A leucine in the helix of ThiS, a thiamine biosynthesis protein from Kocuria, lies where two loops of our starting nanobody meet the target. Let's begin there, with the sequences in hand.

The target: MTTDPTTTPPAPSPGPGTSSTPTATVNGSPVPVREGLTLRDMVSELTGRELTARGTSADGAPLGIAVAVDDAVVPRSLWATTPVTAGQGVEIVTAVQGG

The starting nanobody: QVQLVESGGGLVQAGGSLRLSCAASGLDSSNSVMAWFRRAPGKEREFVAAIIGRLEATYYADSVKGRFTISRDHAKNTVSLQMNSLRPEDTAVYYCAARRLGPGFYNLDENTFDYWGQGTRVTVSA

This is the structural model for those sequences.
Amino acid sequence: MTTDPTTTPPAPSPGPGTSSTPTATVNGSPVPVREGLTLRDMVSELTGRELTARGTSADGAPLGIAVAVDDAVVPRSLWATTPVTAGQGVEIVTAVQGG
Amino acid sequence: QVQLVESGGGLVQAGGSLRLSCAASGLDSSNSVMAWFRRAPGKEREFVAAIIGRLEATYYADSVKGRFTISRDHAKNTVSLQMNSLRPEDTAVYYCAARRLGPGFYNLDENTFDYWGQGTRVTVSA
């Protein structure tokens, strides 16, 4: 099964803010990574949604989000225990259509 | 009521630098998508840079990559655009824009931004 999302960031290419800070990418854009950063933290901090330890929305609403790391889909139940480390490529996409 | 106020525009010679600031009120810049757009004379408004959420993912238009740096000052609830190696084609009115975070944070089309400043003029002379 391919994990390649069909949605991509808008046309401008991402650029790093600095090359000396440990970074991963999110949808092609650089993001600084800190010690202990998980996929759950990343999704929460980029979407503004409060997430449970199982990666579900704290308010019970459907999330509609899929996540892949280096082209491998990561199930929502594993987000809280999946670290994000420097050099990784993360793709976060909505399940329906892009906004 | 959300308000975005830009400052720092002006006249500068080619090769020079300017720093733009966007002061936000009525919204927390660390829990938002904050962006800069620009409109050059006779052209459509175009994306320049964005900084996203508390994680501070950054994104730049190809035309400014390596020359412009977007940053956020947590204490002052401001977003800045450091513009180095300025060229005459950077002449434009620069706008600060914002919206709340959501699952589509990566879509940076101007249509997705709910709040806009009035703009600050940057003129780069040869």
């Amino acid at each position: 099964m391919t994990t390649d999302p069909t949605t991509t960031p808008p046309a401008p290419s991402p650029g790093p803010g600095t090359s000396s800070t440990p970074t991963a990418t999110v949808n092609g854009s650089p993001v600084p990574v800190r010690e202990g950063l998980t996929l759950r933290d990343m999704v929460s901090e980029l979407t503004g949604r409060e997430l449970t330890a199982r990666g579900t929305s704290a308010d019970g609403a459907p999330l509609g989000i899929a996540v892949a790391v280096d082209d491998a889909v990561v199930p929502r139940s594993l987000w809280a225990t999946t670290p994000v480390t420097a050099g990784q490529g993360v793709e976060i996409v909505t399940a329906v259509q892009g906004g | 009521q959300v308000q975005l106020v830009e400052s720092g525009g002006g006249l500068v010679q080619a090769g020079g630098s300017l720093r733009l600031s966007c002061a936000a009120s009525g919204l927390d810049s660390s829990n938002s998508v904050m962006a800069w757009f620009r409109r050059a004379p006779g052209k459509e408004r175009e994306f320049v840079a964005a900084i996203i959420g508390r994680l501070e993912a950054t994104y730049y238009a190809d035309s400014v990559k390596g020359r412009f740096t977007i940053s956020r000052d947590h204490a002052k609830n401001t977003v800045s655009l450091q513009m180095n190696s300025l060229r005459p084609e950077d002449t434009a009115v620069y706008y600060c824009a914002a919206r709340r975070l959501g699952p589509g944070f990566y879509n940076l089309d101007e249509n997705t931004f709910d709040y806009w400043g009035q703009g600050t003029r940057v003129t780069v002379s040869a």

That leucine is target L46, and the binder's CDR2 and CDR3 loops both reach it while spreading onto neighboring strands. We number sequentially along each chain, without an antibody scheme. Every structure here is computed, as is the direction of each change in binding, and no measurement confirms them.

## Candidate 1: G53->A

We first add a methyl group to G53 in the binder's CDR2, which only grazes target E45. The swap is predicted to weaken binding. No reliable bound arrangement emerges, perhaps because the loop needs glycine's flexibility, so we stay with the starting design.

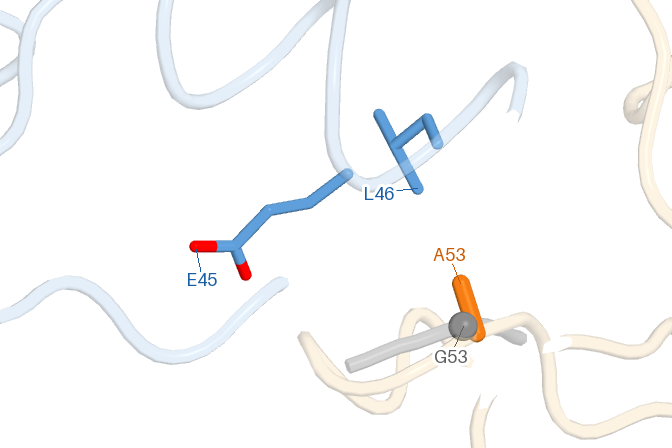
G53->A near target E45 and L46, with the old side chain in gray, the new one in orange and target residues in blue. These views use one predicted model apiece and draw its polar contacts as dashes; the description keeps to bonds found in a majority of the models.

## Candidate 2: A57->P

Further along CDR2, A57 rests against target V31. Proline here is predicted to strengthen binding, and this becomes the best design so far.

The ring reaches target L46 as well as V31, and the binder shifts. Its Y59 gains a hydrogen bond to the backbone of target V26, while its T58 loses one to target P30. Binder I52 and L55 also let go of target L46 and L37, respectively. Added nonpolar contact and a stiffer loop may outweigh those losses.

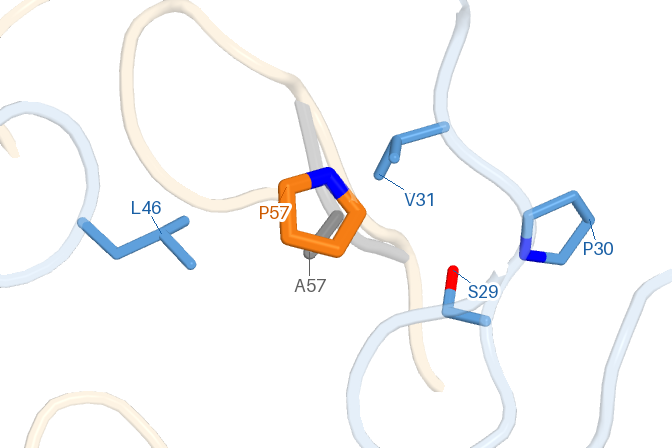
A57->P beside target P30, V31 and L46, with the old binder laid onto the new pose.

## Candidate 3: Y106->F

Now to CDR3, where Y106 touches target V93 and hydrogen-bonds to T94, including its backbone. What happens without the hydroxyl? The swap is predicted to be beneficial, and we keep it alongside P57.

The hydrogen bonds go, but F106 lies against target I92, V93 and T94, and binder P103 picks up target R49. This largely nonpolar patch seems to suit a plain aromatic ring.

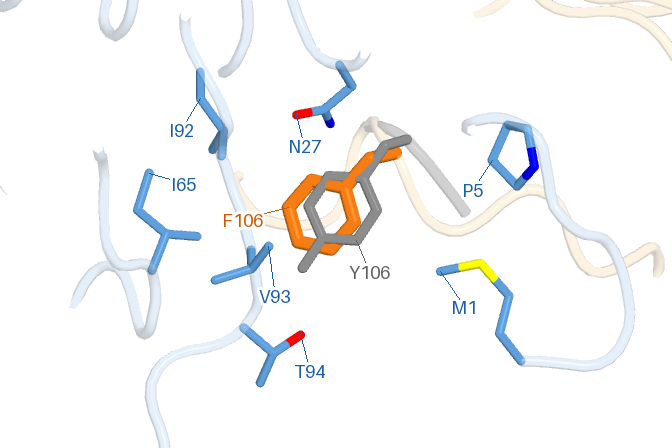
Y106->F among target N27, I65, I92, V93 and T94.

## Candidate 4: P57->E

Binder P57, which sits on target V31 and L46, becomes glutamate. This is predicted to weaken binding sharply, and the binder has no dependable placement. Burying a charge against those greasy side chains is probably costly, as is losing the ring.

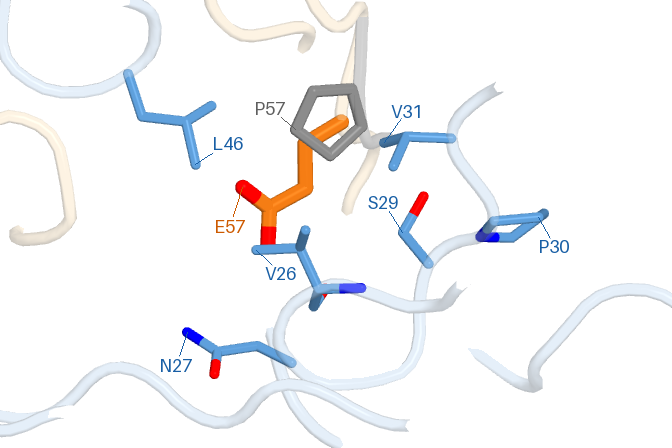
P57->E near target V26, V31 and L46, with the variant laid onto the earlier design's pose.

## Candidate 5: L55->M and P57->Q

Here two swaps come together. Binder L55 leans on M42, E45 and L46 of the target helix, and binder P57 on target V31 and L46. The pair is predicted to be deleterious, so neither stays.

Yet M55 adds target V31 and L37, and Q57 hydrogen-bonds to the target backbone at V26 and S29. Other contacts come and go, with binder T58 losing its hydrogen bond to target S29. Flexible side chains may hold the loop less well, but we cannot apportion the blame.

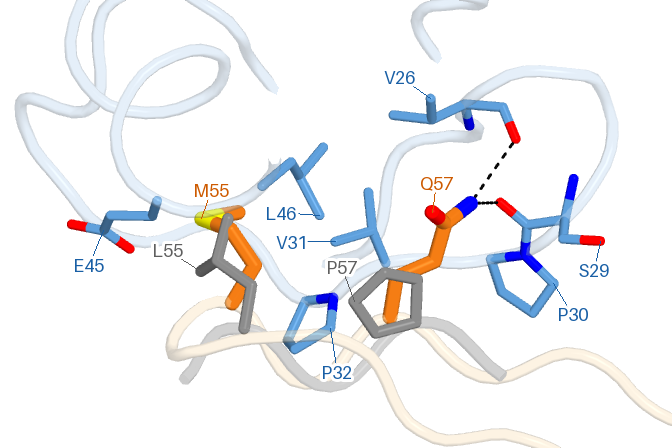
L55->M and P57->Q with target V26, S29, V31, E45 and L46.

## Candidate 6: P103->W and F105->K

In CDR3, P103 meets target R49 and L63, while F105 nestles among target L46, T47 and I92. Replacing them with tryptophan and lysine is predicted to be strongly deleterious. No convincing complex results. A charge in a hydrophobic hollow could explain that, as could a bulky ring replacing proline.

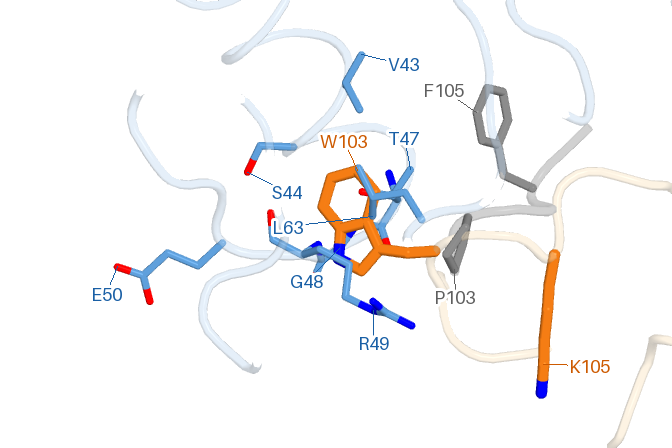
P103->W and F105->K near target T47, R49 and L63, with the variant laid onto the earlier design's pose.

## Candidate 7: G102->D

Binder G102 makes a backbone-to-backbone hydrogen bond with target T47. With aspartate in its place, binding is predicted to weaken. The bond survives but the binder moves, suggesting that a side chain is awkward at this close approach.

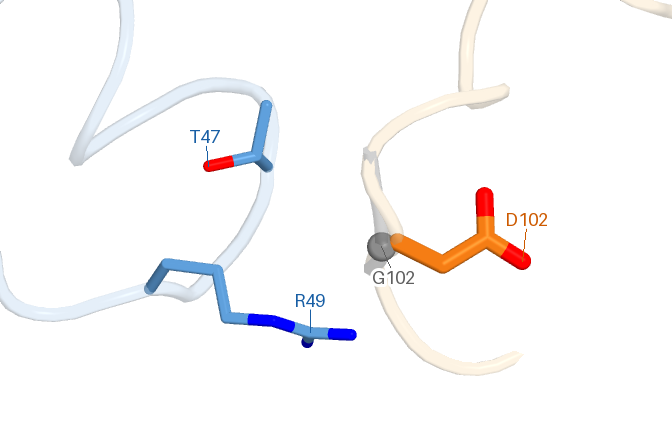
G102->D beside target T47 and R49.

## Candidate 8: D109->Y

Next, tyrosine replaces binder D109, which has no lasting contact with the target. The swap is predicted to weaken binding greatly, leaving the binder's position uncertain. Contacts don't explain this, though the aspartate may help shape CDR3.

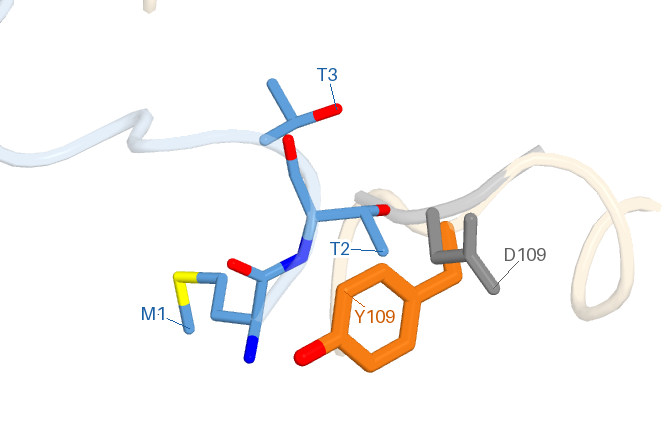
D109->Y with target M1, T2 and T3, the variant laid onto the earlier design's pose.

## Candidate 9: D28->T and G104->F

Neither D28 in CDR1 nor G104 in CDR3 touches the target consistently. Together, threonine and phenylalanine are predicted to strengthen binding, and both join P57 and F106 in the best design so far.

F104 now covers target G64, I65 and T94, and binder F105 gains target V26. T28 still makes no regular contact. The enlarged hydrophobic surface is the likelier explanation, although neither swap is tested alone.

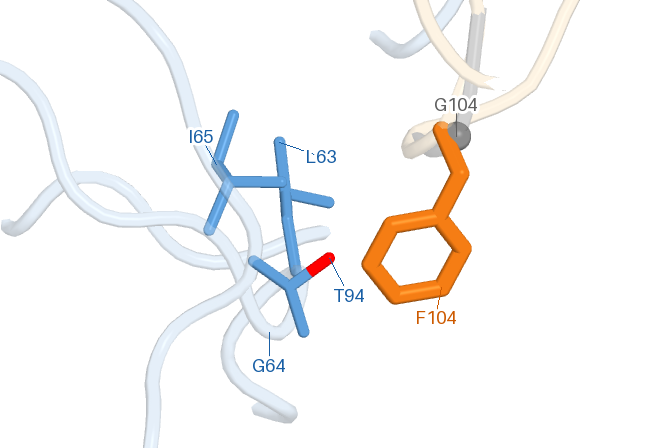
G104->F with target L63, G64, I65 and T94.

## Candidate 10: G102->S

We return to binder G102 and its backbone bond to target T47, this time with serine. The swap is predicted to be highly deleterious. Again the bond remains, so the contacts offer no explanation. Since aspartate also fares poorly, the loop may need a backbone shape that glycine adopts most easily.

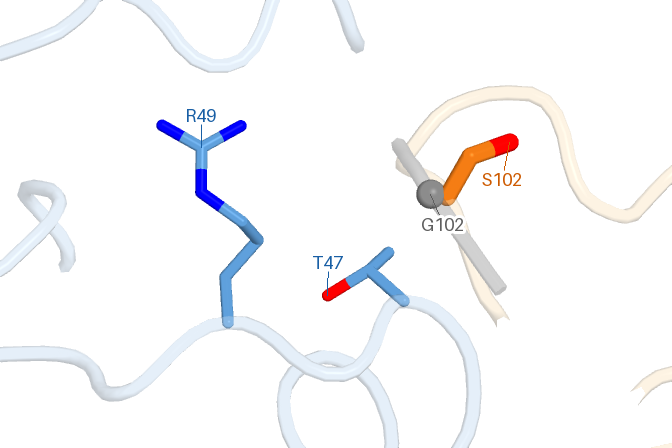
G102->S beside target T47 and R49.

## Candidate 11: P103->M

Suppose methionine replaces binder P103, which lies against target R49 and L63. Binding is predicted to weaken considerably. Methionine keeps both partners and adds target I65, but binder F105 loses target V26. Proline's rigidity may be what positions the aromatic residues that follow it.

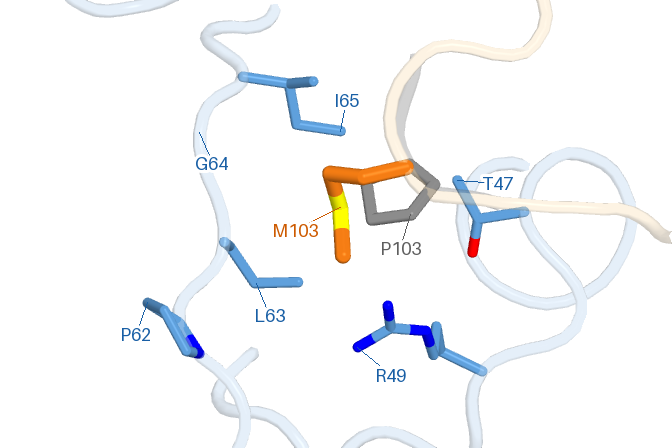
P103->M near target R49, L63 and I65.

## Candidate 12: L101->V

Binder L101 spans target T47 and G48, at the end of the helix. Shortening it to valine is predicted to weaken binding substantially. Only the T47 contact remains, so leucine's reach probably matters.

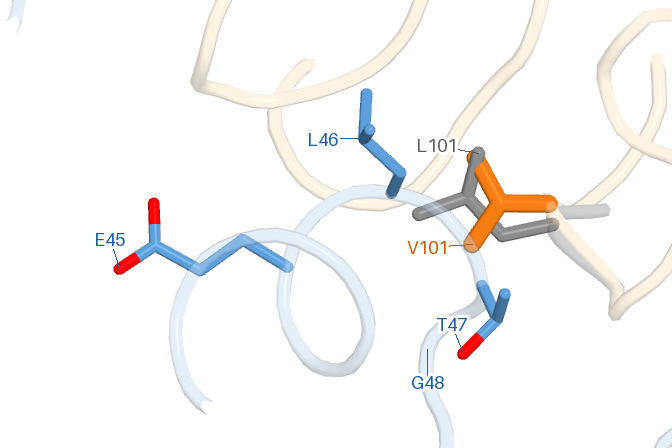
L101->V alongside target L46, T47 and G48.

## Candidate 13: T58->I

Back in CDR2, T58 uses its backbone to hydrogen-bond with target S29. Isoleucine here is predicted to be severely deleterious. The bond persists, and the contacts leave the result unexplained. Threonine's smaller size or its hydroxyl may support the local structure.

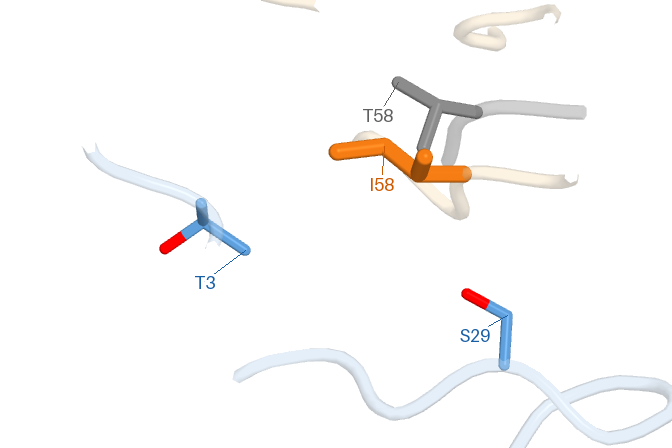
T58->I with target T3 and S29.

## Candidate 14: F106->L

In the best design so far, binder F106 touches target I65, I92 and V93. Can leucine stand in? It is predicted to weaken binding markedly.

L106 contacts target N27 instead. Meanwhile binder F104 loses target G64 and I65, and binder F105 loses target V26. The neighboring rings appear to seat one another.

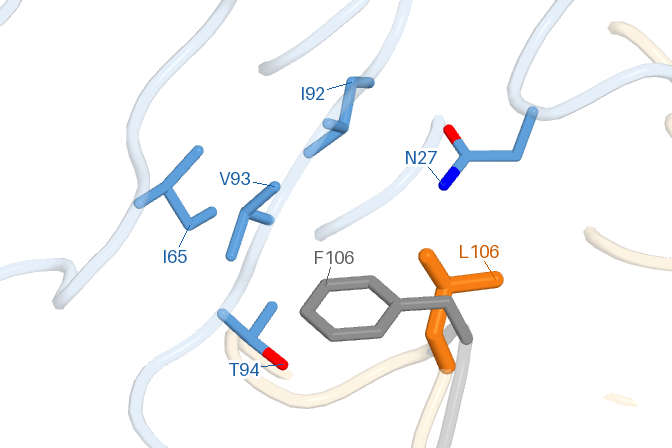
F106->L among target N27, I65, I92 and V93.

## Candidate 15: F106->V

Now valine replaces that same binder ring, which rests on target I65, I92 and V93. This swap is predicted to be strongly deleterious, with no trustworthy bound arrangement. As with leucine, a smaller aliphatic group probably cannot fill the ring's place.

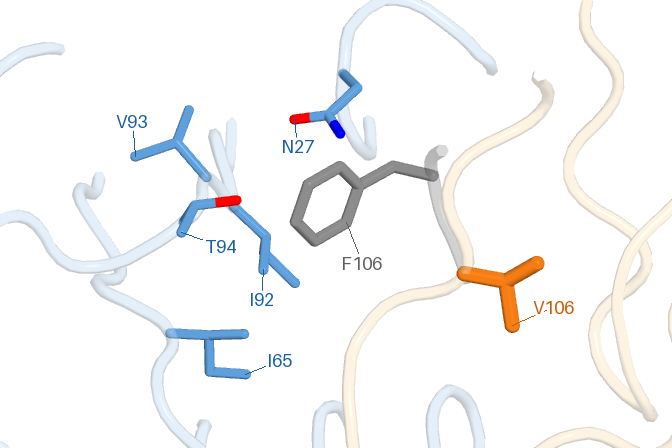
F106->V near target I65, I92 and V93, with the variant laid onto the earlier design's pose.

## Candidate 16: F105->Y

Next door, binder F105 fits among target V26, L46 and I92. Adding a hydroxyl is predicted to weaken binding by a wide margin.

Tyrosine keeps L46 and I92 but loses V26. Both flanking binder phenylalanines lose target I65, and F104 also loses target G64. This nonpolar hollow likely accommodates a hydroxyl poorly, unsettling the whole cluster.

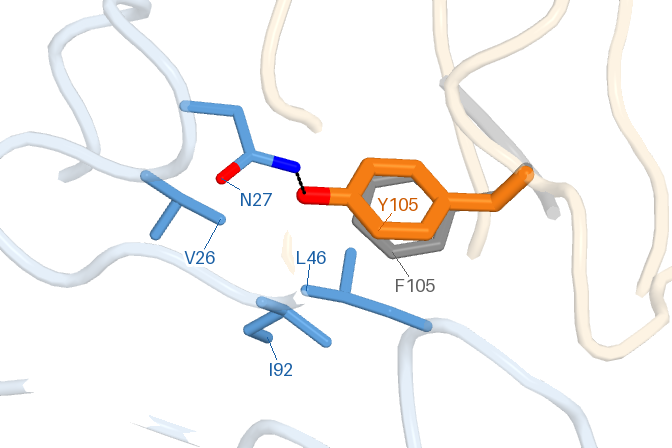
F105->Y among target V26, L46 and I92, with the old binder laid onto the new pose.

## Candidate 17: P103->L

Leucine now takes the place of binder P103, the partner of target R49 and L63. The effect is predicted to be heavily deleterious.

L103 merely brushes target T47 and T94. Binder F104 loses target G64, and over in CDR2, Y59 loses target V26 and N27. That again suggests proline organizes more than its own contacts.

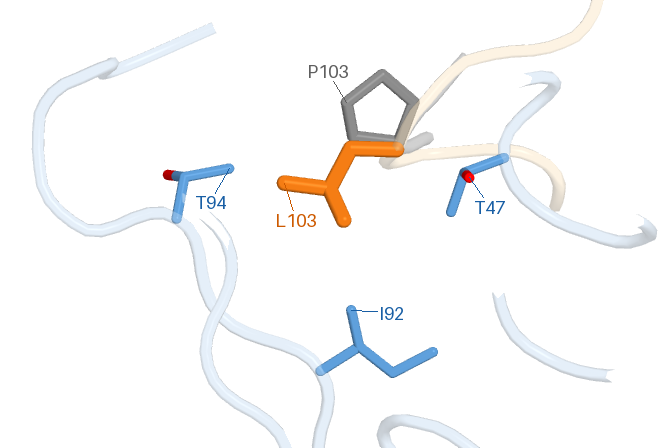
P103->L near target T47, I92 and T94, with the old binder laid onto the new pose.

## Candidate 18: P57->V

What about valine for binder P57, against target V31 and L46? Binding is predicted to weaken greatly.

Valine keeps both contacts, yet in CDR3, P103, F104 and F106 lose target L63, G64 and I65, respectively. Being nonpolar seems insufficient here, and proline's shape may set how the whole binder sits.

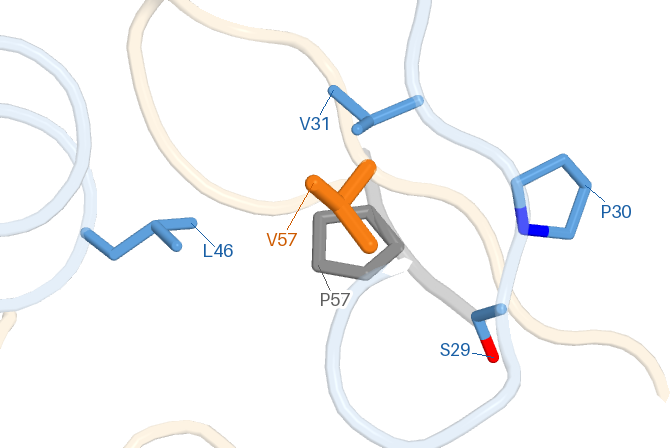
P57->V beside target P30, V31 and L46.

## Candidate 19: L101->P and P103->L

Here two binder residues trade places: L101, which touches target T47 and G48, and P103, which touches target R49 and L63. The exchange is predicted to be highly deleterious, and it yields no credible complex. P103->L already fares badly alone, and a proline at 101 may distort the loop further.

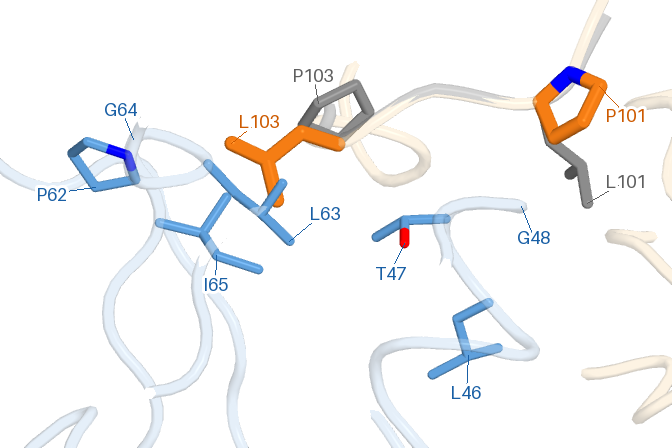
L101->P and P103->L near target T47, G48 and L63, with the variant laid onto the earlier design's pose.

## What this target wants

The best design overall carries D28->T, A57->P, G104->F and Y106->F. Together these swaps are predicted to strengthen binding greatly over the start, and the interface is modelled with confidence.

Its sequence: QVQLVESGGGLVQAGGSLRLSCAASGLTSSNSVMAWFRRAPGKEREFVAAIIGRLEPTYYADSVKGRFTISRDHAKNTVSLQMNSLRPEDTAVYYCAARRLGPFFFNLDENTFDYWGQGTRVTVSA

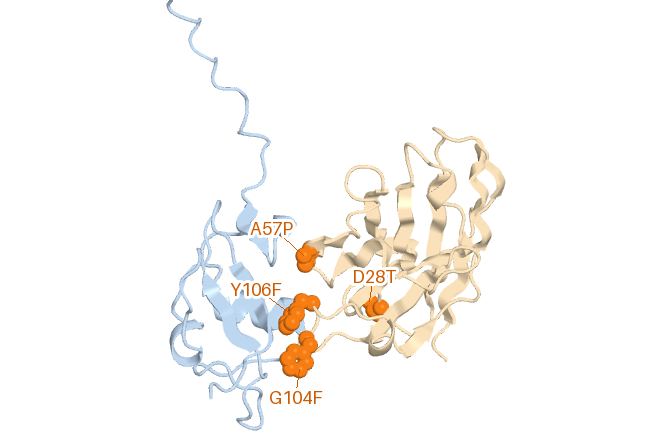
The final complex, with the target in pale blue, the binder in pale orange and side chains that differ from the start as orange spheres.

So what should you take away? The predictions favor nonpolar side chains on well-shaped loops. In CDR2, L55 and the rigid P57 cover target V31 and L46, while T58 and Y59 hydrogen-bond to target S29 and V26. In CDR3, they favor leucine's reach at 101, glycine at 102 against the backbone of target T47, and proline at 103 beside target R49 and L63. Phenylalanines at 104, 105 and 106 then cover the surface around target V26, L46, I65, I92 and V93.

The same predictions argue against replacing the binder's glycines at 53 and 102 or its prolines at 57 and 103, putting a hydroxyl on the rings at 105 or 106, or shrinking 101 or 106. They also disfavor bulkier, less polar replacements for binder T58 and D109. On this target, they seem to reward added contact only when the loops keep their shape.